An arginine on a helix of a melon (Cucumis melo) transposase-associated domain-containing protein holds out a positive charge amid leucines and glutamates. That surface is the target of the antibody Fv followed here. The structures and binding effects described are all computed, and none has been measured.

Target sequence: MDKGWMKLRNKLSLEYRHGVTQFLEFAKFHVDAYGRLRCPCKRCLNLNWSSLEGMERHLLTIGISPYYTEWVYHGESLSYRGT

Starting antibody: VH: DVQLQESGPSLVKPSQTLSLTCSVTGDSITIHLWSWIRKFPGNRLEYMGYVGPFGFADYNPSLKSRISITRDTSKNQYYLDLNSVTTEDTATYYCANEMGEYWGQGTLVTVSA VL: DIVLTQSPATLSVTPGNSVSLSCRASQSISNYLHWYQQKSHESPRLLIKFANQLQSGIPSRFSGSGSGTDFTLSINSVETEDFGMYFCQQVYSLPYTFGGGTKLEIK

Predicted starting complex, target first:
């Protein structure tokens, strides 16, 4: 999955906003039993839990952490060489 | 295949609220940003705004005081409400996804006394 | 708002010839430009995204180039089905504004 959008400074660009939408589409199937998931925004850093609505708002206003390159908390398997 | 269809009144009186529905089939509305765009007489296109899959919305600043874009995931629909319309709001209204890959057929809305 | 100026306003061409349509932005928009075709009584059809990426299902005679402020849509060997309006859209910053359009018509 292309993750280059995570480094974009311009959060108003379609590329960033499309990237956030693709992330949300990927992550929405991996909520916990209470409908919550870790928020990977620059403020929460996967330590705070939120609804999908709260995470959407944070990713579009605060921005995603550019260092969260393996989405292991949101359904991505750990990478090995050649994956 | 993803399909979008606009619905709503074709005639609205000045000062009233224009309300349109976009019905989406073939995919869930939780996977895109969903836009409203309008085309005025004379072929000018205007981007009005969008709503995200979970309810966050952003609008064209020129419309910000009178526009609302919302969604209902249980009906797989999203909506446009444009308050206090004038004859200058007469246009063909389109719903579309953020990348412009899918467009509705468009609906002409005439604002007239 | 970012203004997109399209030229020419009307372009007459004989089928089989090639054409180029111009879109100029009022500020740099990197490669964040989409191209659409709209025929009479139809919805816009996405041709090119991000300046030069051909959309799936669009004939390879369409191509896009440019970055920054100057962008070009090229159509090699225009076919009769290609006549209609062409619009550019910047997707660099909200609101994602459109150009005024170029009408491509038969000569």
């Amino acid at each position: 999955m292309d993750k280059g959008w995570m480094k974009l400074r311009n959060k108003l660009s379609l590329e960033y906003r499309h990237g956030v939408t693709q992330f949300l589409e990927f992550a929405k199937f991996h909520v916990d039993a209470y409908g919550r998931l870790r928020c990977p925004c620059k403020r929460c850093l996967n330590l705070n839990w939120s609804s999908l609505e709260g995470m959407e708002r944070h990713l579009l206003t605060i921005g995603i952490s550019p260092y969260y390159t393996e989405w292991v908390y949101h359904g991505e398997s750990l990478s090995y060489r050649g994956t | 295949d993803v399909q979008l269809q606009e619905s709503g009144p074709s005639l609205v009186k000045p000062s009233q609220t224009l309300s349109l529905t976009c019905s989406v089939t073939g995919d869930s509305i939780t996977i895109h940003l969903w836009s409203w765009i309008r085309k005025f007489p004379g072929n000018r296109l205007e981007y009005m705004g969008y709503v995200g899959p979970f309810g966050f919305a952003d609008y064209n600043p020129s419309l910000k005081s009178r526009i609302s874009i919302t969604r209902d995931t249980s009906k797989n629909q999203y909506y446009l409400d444009l308050n206090s319309v004038t004859t200058e709001d007469t246009a063909t209204y389109y719903c579309a996804n953020e990348m412009g890959e899918y467009w509705g057929q468009g609906t002409l809305v005439t604002v007239s006394a | 708002d970012i203004v997109l100026t399209q030229s020419p306003a009307t372009l007459s061409v004989t089928p089989g010839n090639s054409v180029s349509l111009s879109c100029r932005a009022s500020q740099s928009i990197s490669n964040y430009l989409h191209w659409y075709q709209q025929k009479s009584h139809e919805s816009p059809r996405l041709l090119i995204k991000f300046a030069n990426q051909l959309q799936s299902g669009i004939p390879s005679r369409f191509s896009g180039s440019g970055s920054g402020t100057d962008f070009t849509l090229s159509i090699n060997s225009v076919e009769t089905e290609d006549f209609g309006m062409y619009f550019c859209q910047q997707v660099y910053s909200l609101p994602y504004t459109f150009g005024g359009g170029t009408k491509l018509e038969i000569k």

Antibody residues are labelled HC (heavy chain) or LC (light chain), and numbering runs sequentially along each chain. At the start, target R17 forms a salt bridge with HC D58 and a hydrogen bond with HC Y50. On one side of it, both CDR3 loops gather around target L14. On the other, CDR-H2 lies against the helix carrying target E56. Each round applies its swaps to the running best, initially the starting antibody.

Round 1 tries HC P53L/F54L/E98Y, and predicted affinity falls sharply. In CDR-H2, HC P53 rests against target T21 and E56, while HC F54 spreads over target L24, K28, L52, E53 and E56. HC E98, in CDR-H3, hydrogen-bonds to target H18. The variant has no reliable placement on the target. Losing a rigid proline, a broad ring and an acid could each matter, but their effects cannot be separated.

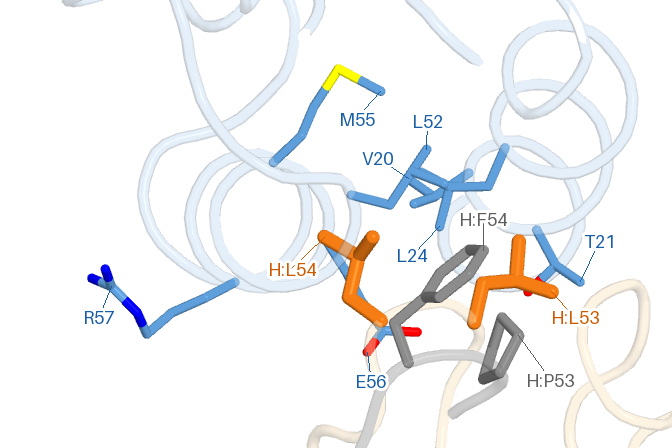
HC P53L/F54L laid onto the earlier pose near target T21, L24, L52 and E56, with old side chains gray, new ones orange and target residues blue. Only one of the repeated predictions is pictured each time, with dashes for its possible hydrogen bonds; the text goes by what most predictions agree on, which may be fewer bonds.

In round 2, HC P53K alone is predicted to weaken binding. Lysine might seem a good partner for target E56, but no dependable pose emerges to show such a pairing. Proline restricts the backbone, so it may help hold CDR-H2 in shape as well as filling the space by target T21.

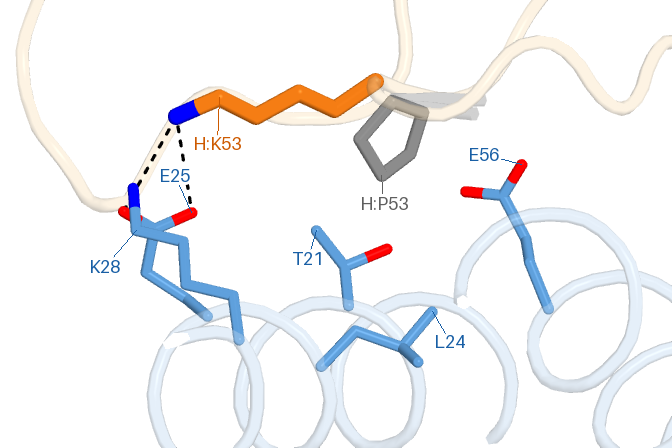
HC P53K with target T21, L24, E25, K28 and E56.

With HC H32F and LC Y96F in round 3, predicted binding is weaker. HC H32, in CDR-H1, only grazes target T21. LC Y96, in CDR-L3, leans on target L14 and hydrogen-bonds to the backbone of target L12 and L14. Phenylalanine lacks the hydroxyl for those bonds, but the new pose is uncertain and either swap could be responsible.

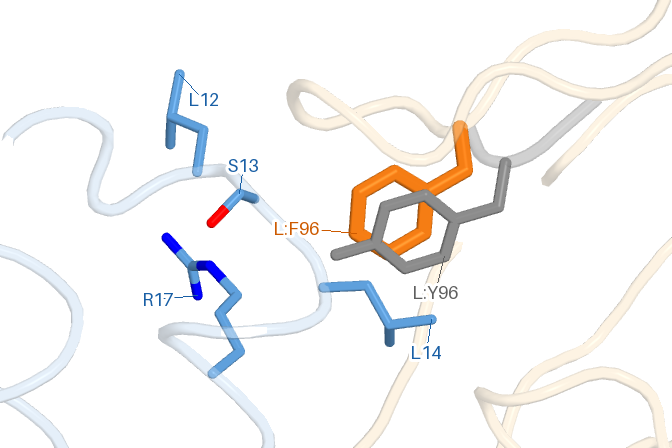
LC Y96F with target L12, S13, L14 and R17.

Round 4 combines HC P53K/E98H, and the variant is predicted to bind much worse. Its position on the target is unresolved. The drop exceeds that for HC P53K alone, suggesting that histidine adds a cost, perhaps by removing a negative charge near target H18 and R17.

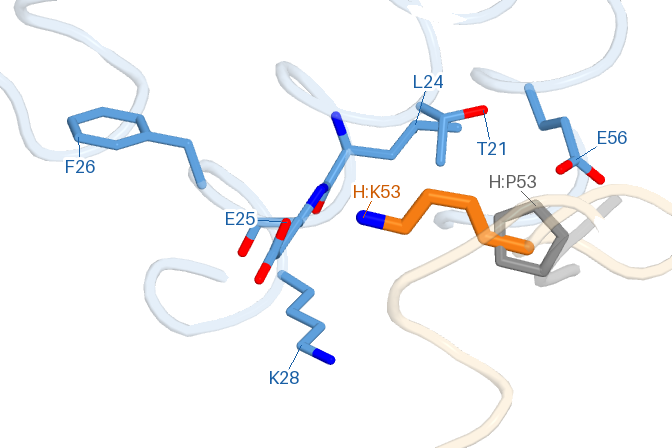
HC P53K laid onto the earlier pose, among target T21, L24, E25, K28 and E56.

For HC E98D with LC V91A, in round 5, predicted affinity decreases. Both original residues touch target L14, and both replacements are smaller. Aspartate keeps the charge but has less reach toward target H18, while alanine offers less nonpolar surface. Without a trustworthy pose, these remain possibilities.

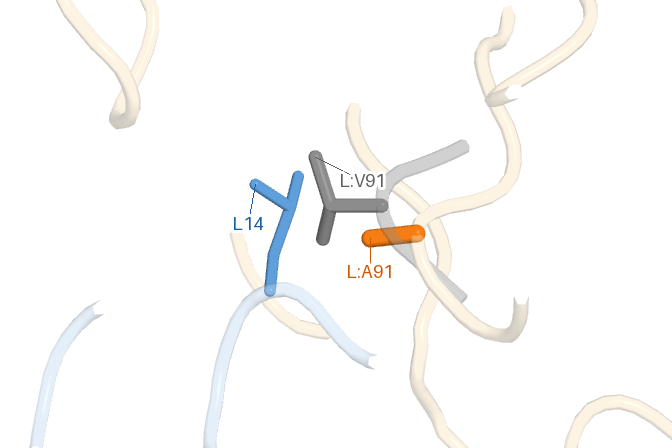
LC V91A, one of the paired swaps, beside target L14.

Round 6 takes LC V91A by itself, and predicted affinity falls. This CDR-L3 residue keeps its backbone-to-backbone hydrogen bond and its contact with target L14, and LC S93 even gains a contact with target L12. The contacts therefore do not explain the loss, though valine's extra methyl groups probably give a snugger fit against the leucine.

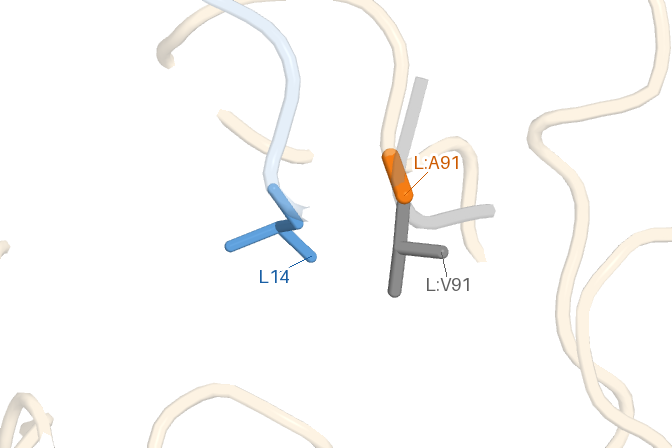
LC V91A on its own, beside target L14.

Round 7 brings HC T30I and LC Y32W/Y96W, which are predicted to weaken binding greatly. HC T30 sits at the edge of CDR-H1, just brushing target K28. LC Y32, in CDR-L1, lies against target S13 and hydrogen-bonds to target E15. The variant cannot be placed with confidence. Two tryptophans may crowd the region around target L14, although no swap is tested alone.

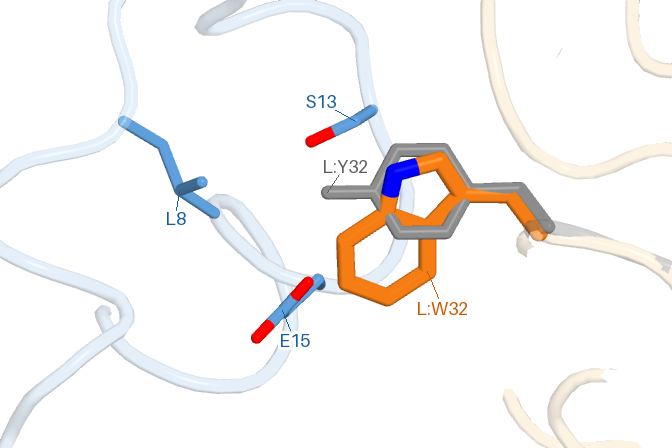
LC Y32W laid onto the earlier pose, with target L8, S13 and E15.

After HC F56H and LC V91L/Y92L in round 8, predicted binding is far weaker. HC F56, in CDR-H2, covers target E56, R57, L60 and T61, and LC Y92 makes a backbone hydrogen bond with target N10. No convincing pose remains. Histidine is a smaller, more polar cover for that helix, and the leucines may reshape CDR-L3, so the damage could lie on either side.

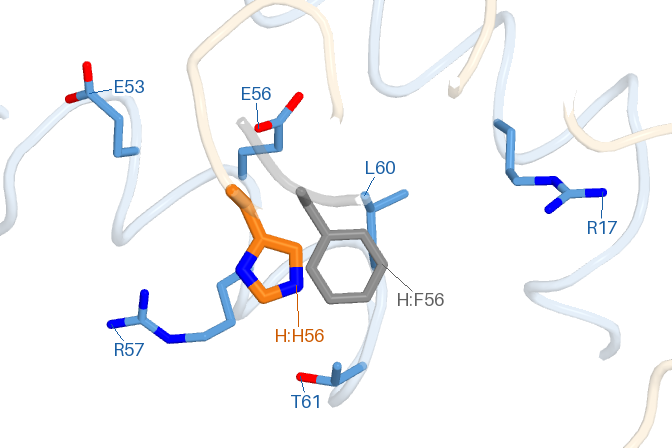
HC F56H with target R17, E56, R57, L60 and T61.

Round 9 tries LC Y32D/L94D/Y96F, and predicted affinity rises. LC L94, in CDR-L3, hardly reached target L12, whereas LC D94 forms a salt bridge with target R17. LC F96 gives up the tyrosine's hydrogen bonds and nestles against target S13, L14 and R17. HC E98 gains a salt bridge to the same arginine, framework residue HC Y47 hydrogen-bonds to it, and HC L33 picks up target T21.

Surrounding the arginine with acids plausibly drives the gain, but the credit belongs to the group. LC D32 even looks unfavorable, trading a hydrogen bond to target E15 for a like charge close to it. LC Y96F also appeared in round 3, a reminder that a combined result is no verdict on each member. All three swaps enter the running best.

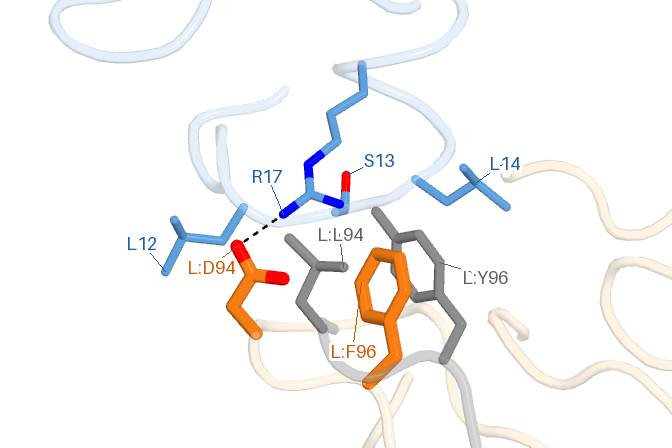
LC L94D/Y96F with target L12, S13, L14 and R17.

In round 10, HC F54M and LC F50R/D94Y make predicted affinity decrease steeply. Tyrosine cannot keep LC D94's salt bridge to target R17, and methionine replaces the flat ring over target L24 and L52 with a flexible chain. Arginine adds a charge in CDR-L2, where LC F50 only skimmed target L14 and E15. The pose is too uncertain to say which matters most.

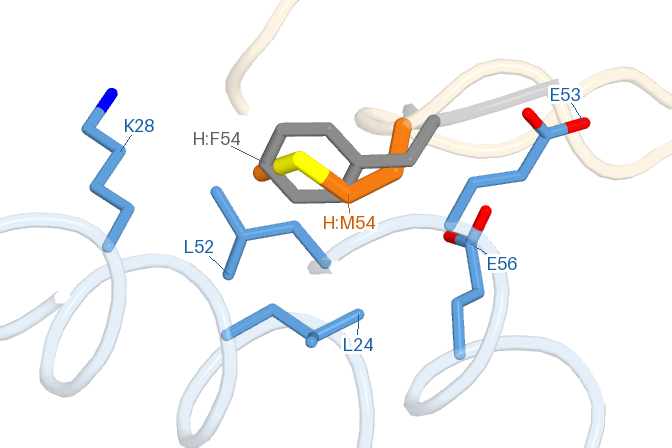
HC F54M with target L24, K28, L52, E53 and E56.

The round 11 variant, HC L33W/F56H/M99Y, is predicted to bind worse. In CDR-H1, HC W33 keeps target R17, reaches target E56 and L60, and hydrogen-bonds to target T21. In CDR-H3, HC Y99 keeps methionine's contacts with target L14 and H18 and adds a hydrogen bond to the latter. HC H56 loses target T61. The added contacts bring no net benefit, perhaps because burying polar groups and fitting larger rings both carry costs.

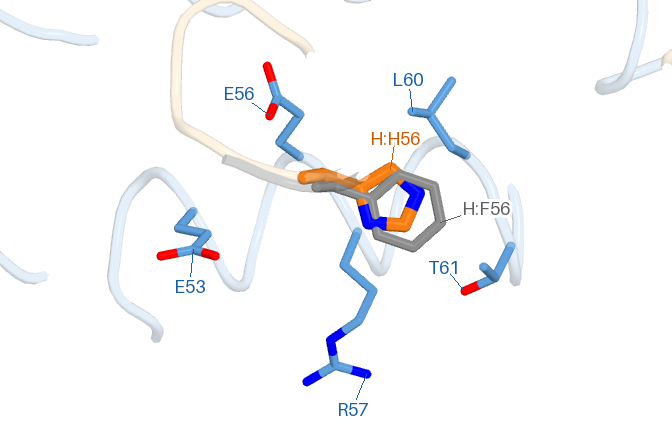
HC F56H with target E53, E56, R57, L60 and T61.

Round 12 makes the single swap HC G55S, and predicted binding is much weaker. The backbone hydrogen bond from this CDR-H2 position to target E56 survives, and only HC L33's contact with target T21 disappears. That hardly explains so large a drop. Glycine can adopt backbone angles that strain other residues, and this turn may depend on them.

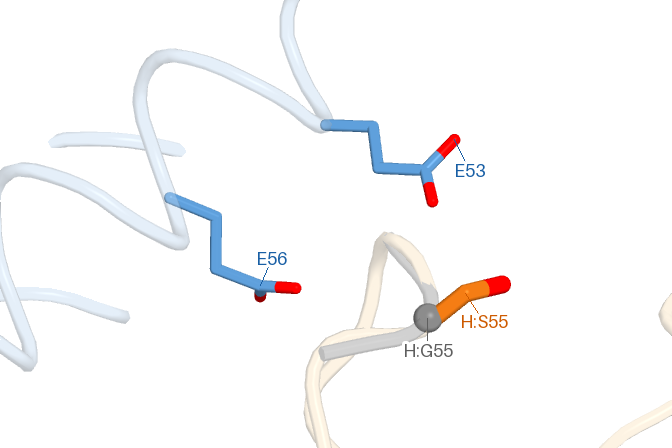
HC G55S with target E53 and E56.

With HC G52A in round 13, predicted affinity increases. Glycine here scarcely meets target E56, while alanine's methyl group sits against it. The methyl probably fills a small gap and may also steady CDR-H2. Two glycines in one loop can thus respond in opposite ways to a small side chain. HC A52 joins the running best.

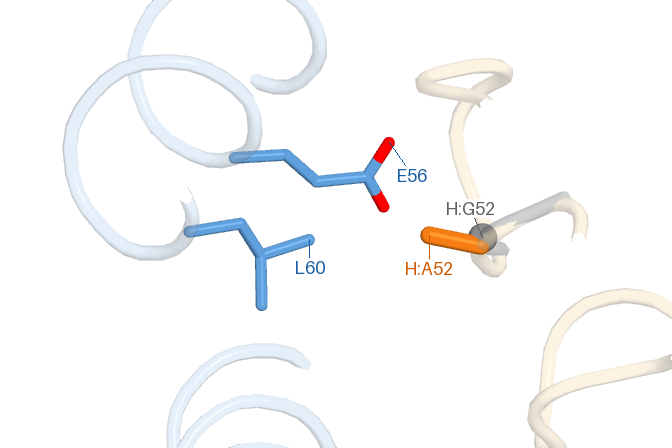
HC G52A with target E56 and L60.

In round 14, LC V91M is predicted to weaken binding severely. Valine's close fit against target L14 gives way to a complex with no well-defined pose. Alanine also lost ground, as did the group containing leucine, so this space seems sized for a short, branched side chain.

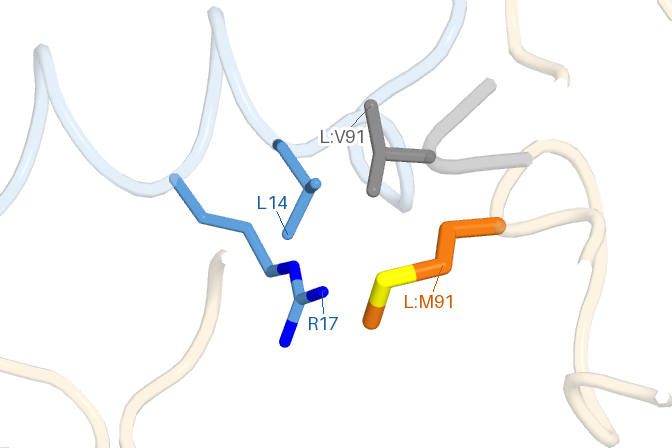
LC V91M with target L14 and R17.

Round 15 introduces HC Y50R/F54L and LC F96L, and predicted affinity falls a long way. HC Y50, in CDR-H2, and LC F96 both flank target R17, while HC F54 covers target L24 and L52. Three aromatic rings go at once, and a positive charge arrives beside the target's arginine. Repulsion and poorer packing are both plausible, but no reliable pose distinguishes them.

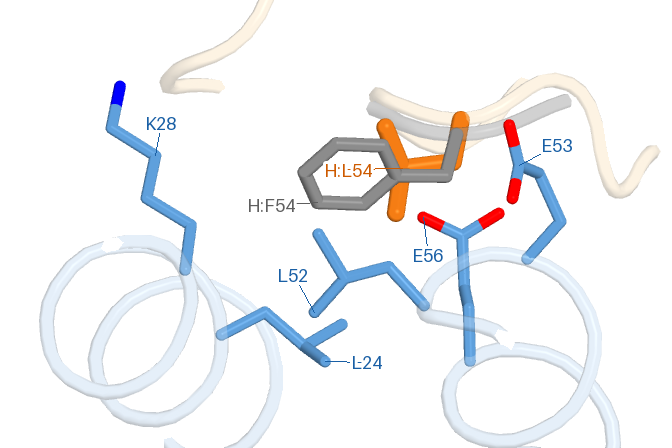
HC F54L with target L24, K28, L52, E53 and E56.

For HC T30K and LC N31S in round 16, predicted binding is stronger. HC K30, like the threonine before it, only brushes target E25, and LC position 31 in CDR-L1 has no lasting target contact before or after. The visible change is at HC I31, which gains contacts with target T21 and L24 and a backbone hydrogen bond to target E25. Lysine may draw CDR-H1 toward that glutamate, though neither swap is isolated. Both are carried forward.

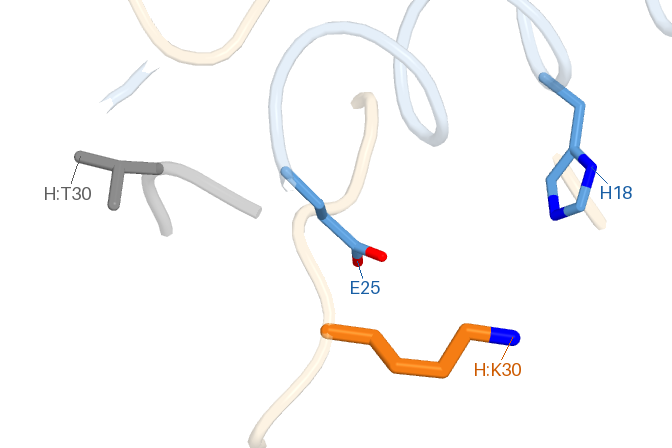
HC T30K with target H18 and E25, the old binder laid onto the new pose.

Round 17 tries HC L33F, and predicted affinity decreases. The ring stays against target R17 but exchanges target T21 for L60. HC F54 picks up target K28, while HC I31 loses its newly gained contacts and hydrogen bond. The larger side chain seems to displace CDR-H1, which is consistent with the weaker prediction for the group containing HC L33W.

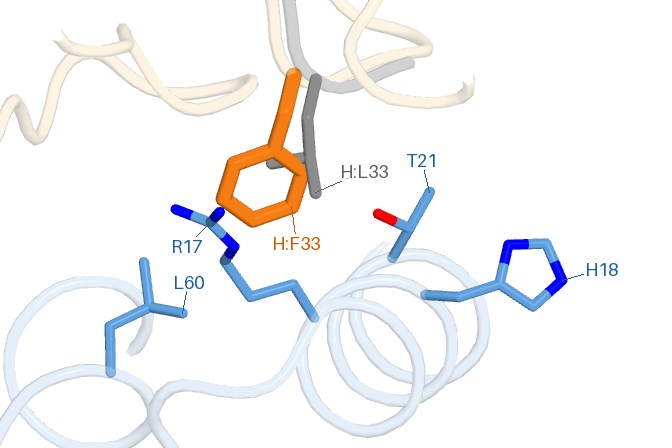
HC L33F with target R17, H18, T21 and L60.

The best design overall comes from round 16 and carries HC T30K/G52A and LC N31S/Y32D/L94D/Y96F. It is predicted to bind far better than the starting antibody, and its interface is modelled with confidence.

Best design: VH: DVQLQESGPSLVKPSQTLSLTCSVTGDSIKIHLWSWIRKFPGNRLEYMGYVAPFGFADYNPSLKSRISITRDTSKNQYYLDLNSVTTEDTATYYCANEMGEYWGQGTLVTVSA VL: DIVLTQSPATLSVTPGNSVSLSCRASQSISSDLHWYQQKSHESPRLLIKFANQLQSGIPSRFSGSGSGTDFTLSINSVETEDFGMYFCQQVYSDPFTFGGGTKLEIK

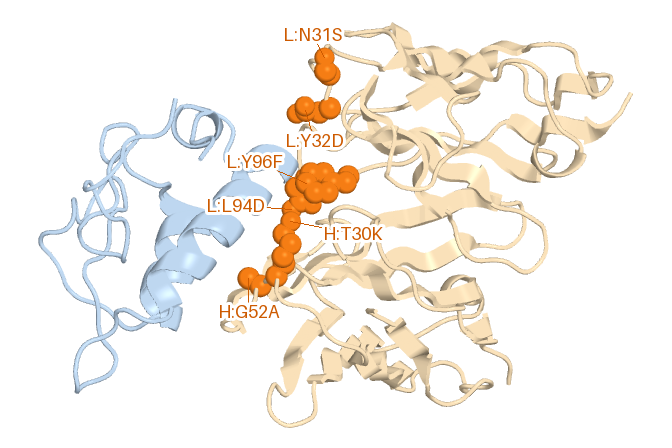
The whole final complex, with the target pale blue, the antibody pale orange and side chains that differ from the start as orange spheres.

Around target R17, the predictions favor acids at LC D94 and HC E98, supported by the rings of HC Y47, HC Y50 and LC F96. Around target L14, they favor closely fitted nonpolar side chains, especially valine at LC 91, alongside HC M99. CDR-L3 also anchors itself through backbone hydrogen bonds to target N10, L12 and L14.

At target E56, the preferred CDR-H2 has alanine at HC 52, proline at HC 53 and glycine at HC 55, with its backbone supplying the hydrogen bonds. HC F54 and F56 cover the nearby leucines, though their replacements were only tested in groups. Against target T21, L24 and E25, the aliphatic HC I31 and L33 serve well.

The predictions argue against aromatic bulk at HC 33, a smaller or longer side chain at LC 91, lysine at HC 53 and serine at HC 55. More tentatively, they discourage removing acids or adding positive charge near target R17. LC D32 comes with a favored group, but its closeness to target E15 makes it a doubtful feature to copy.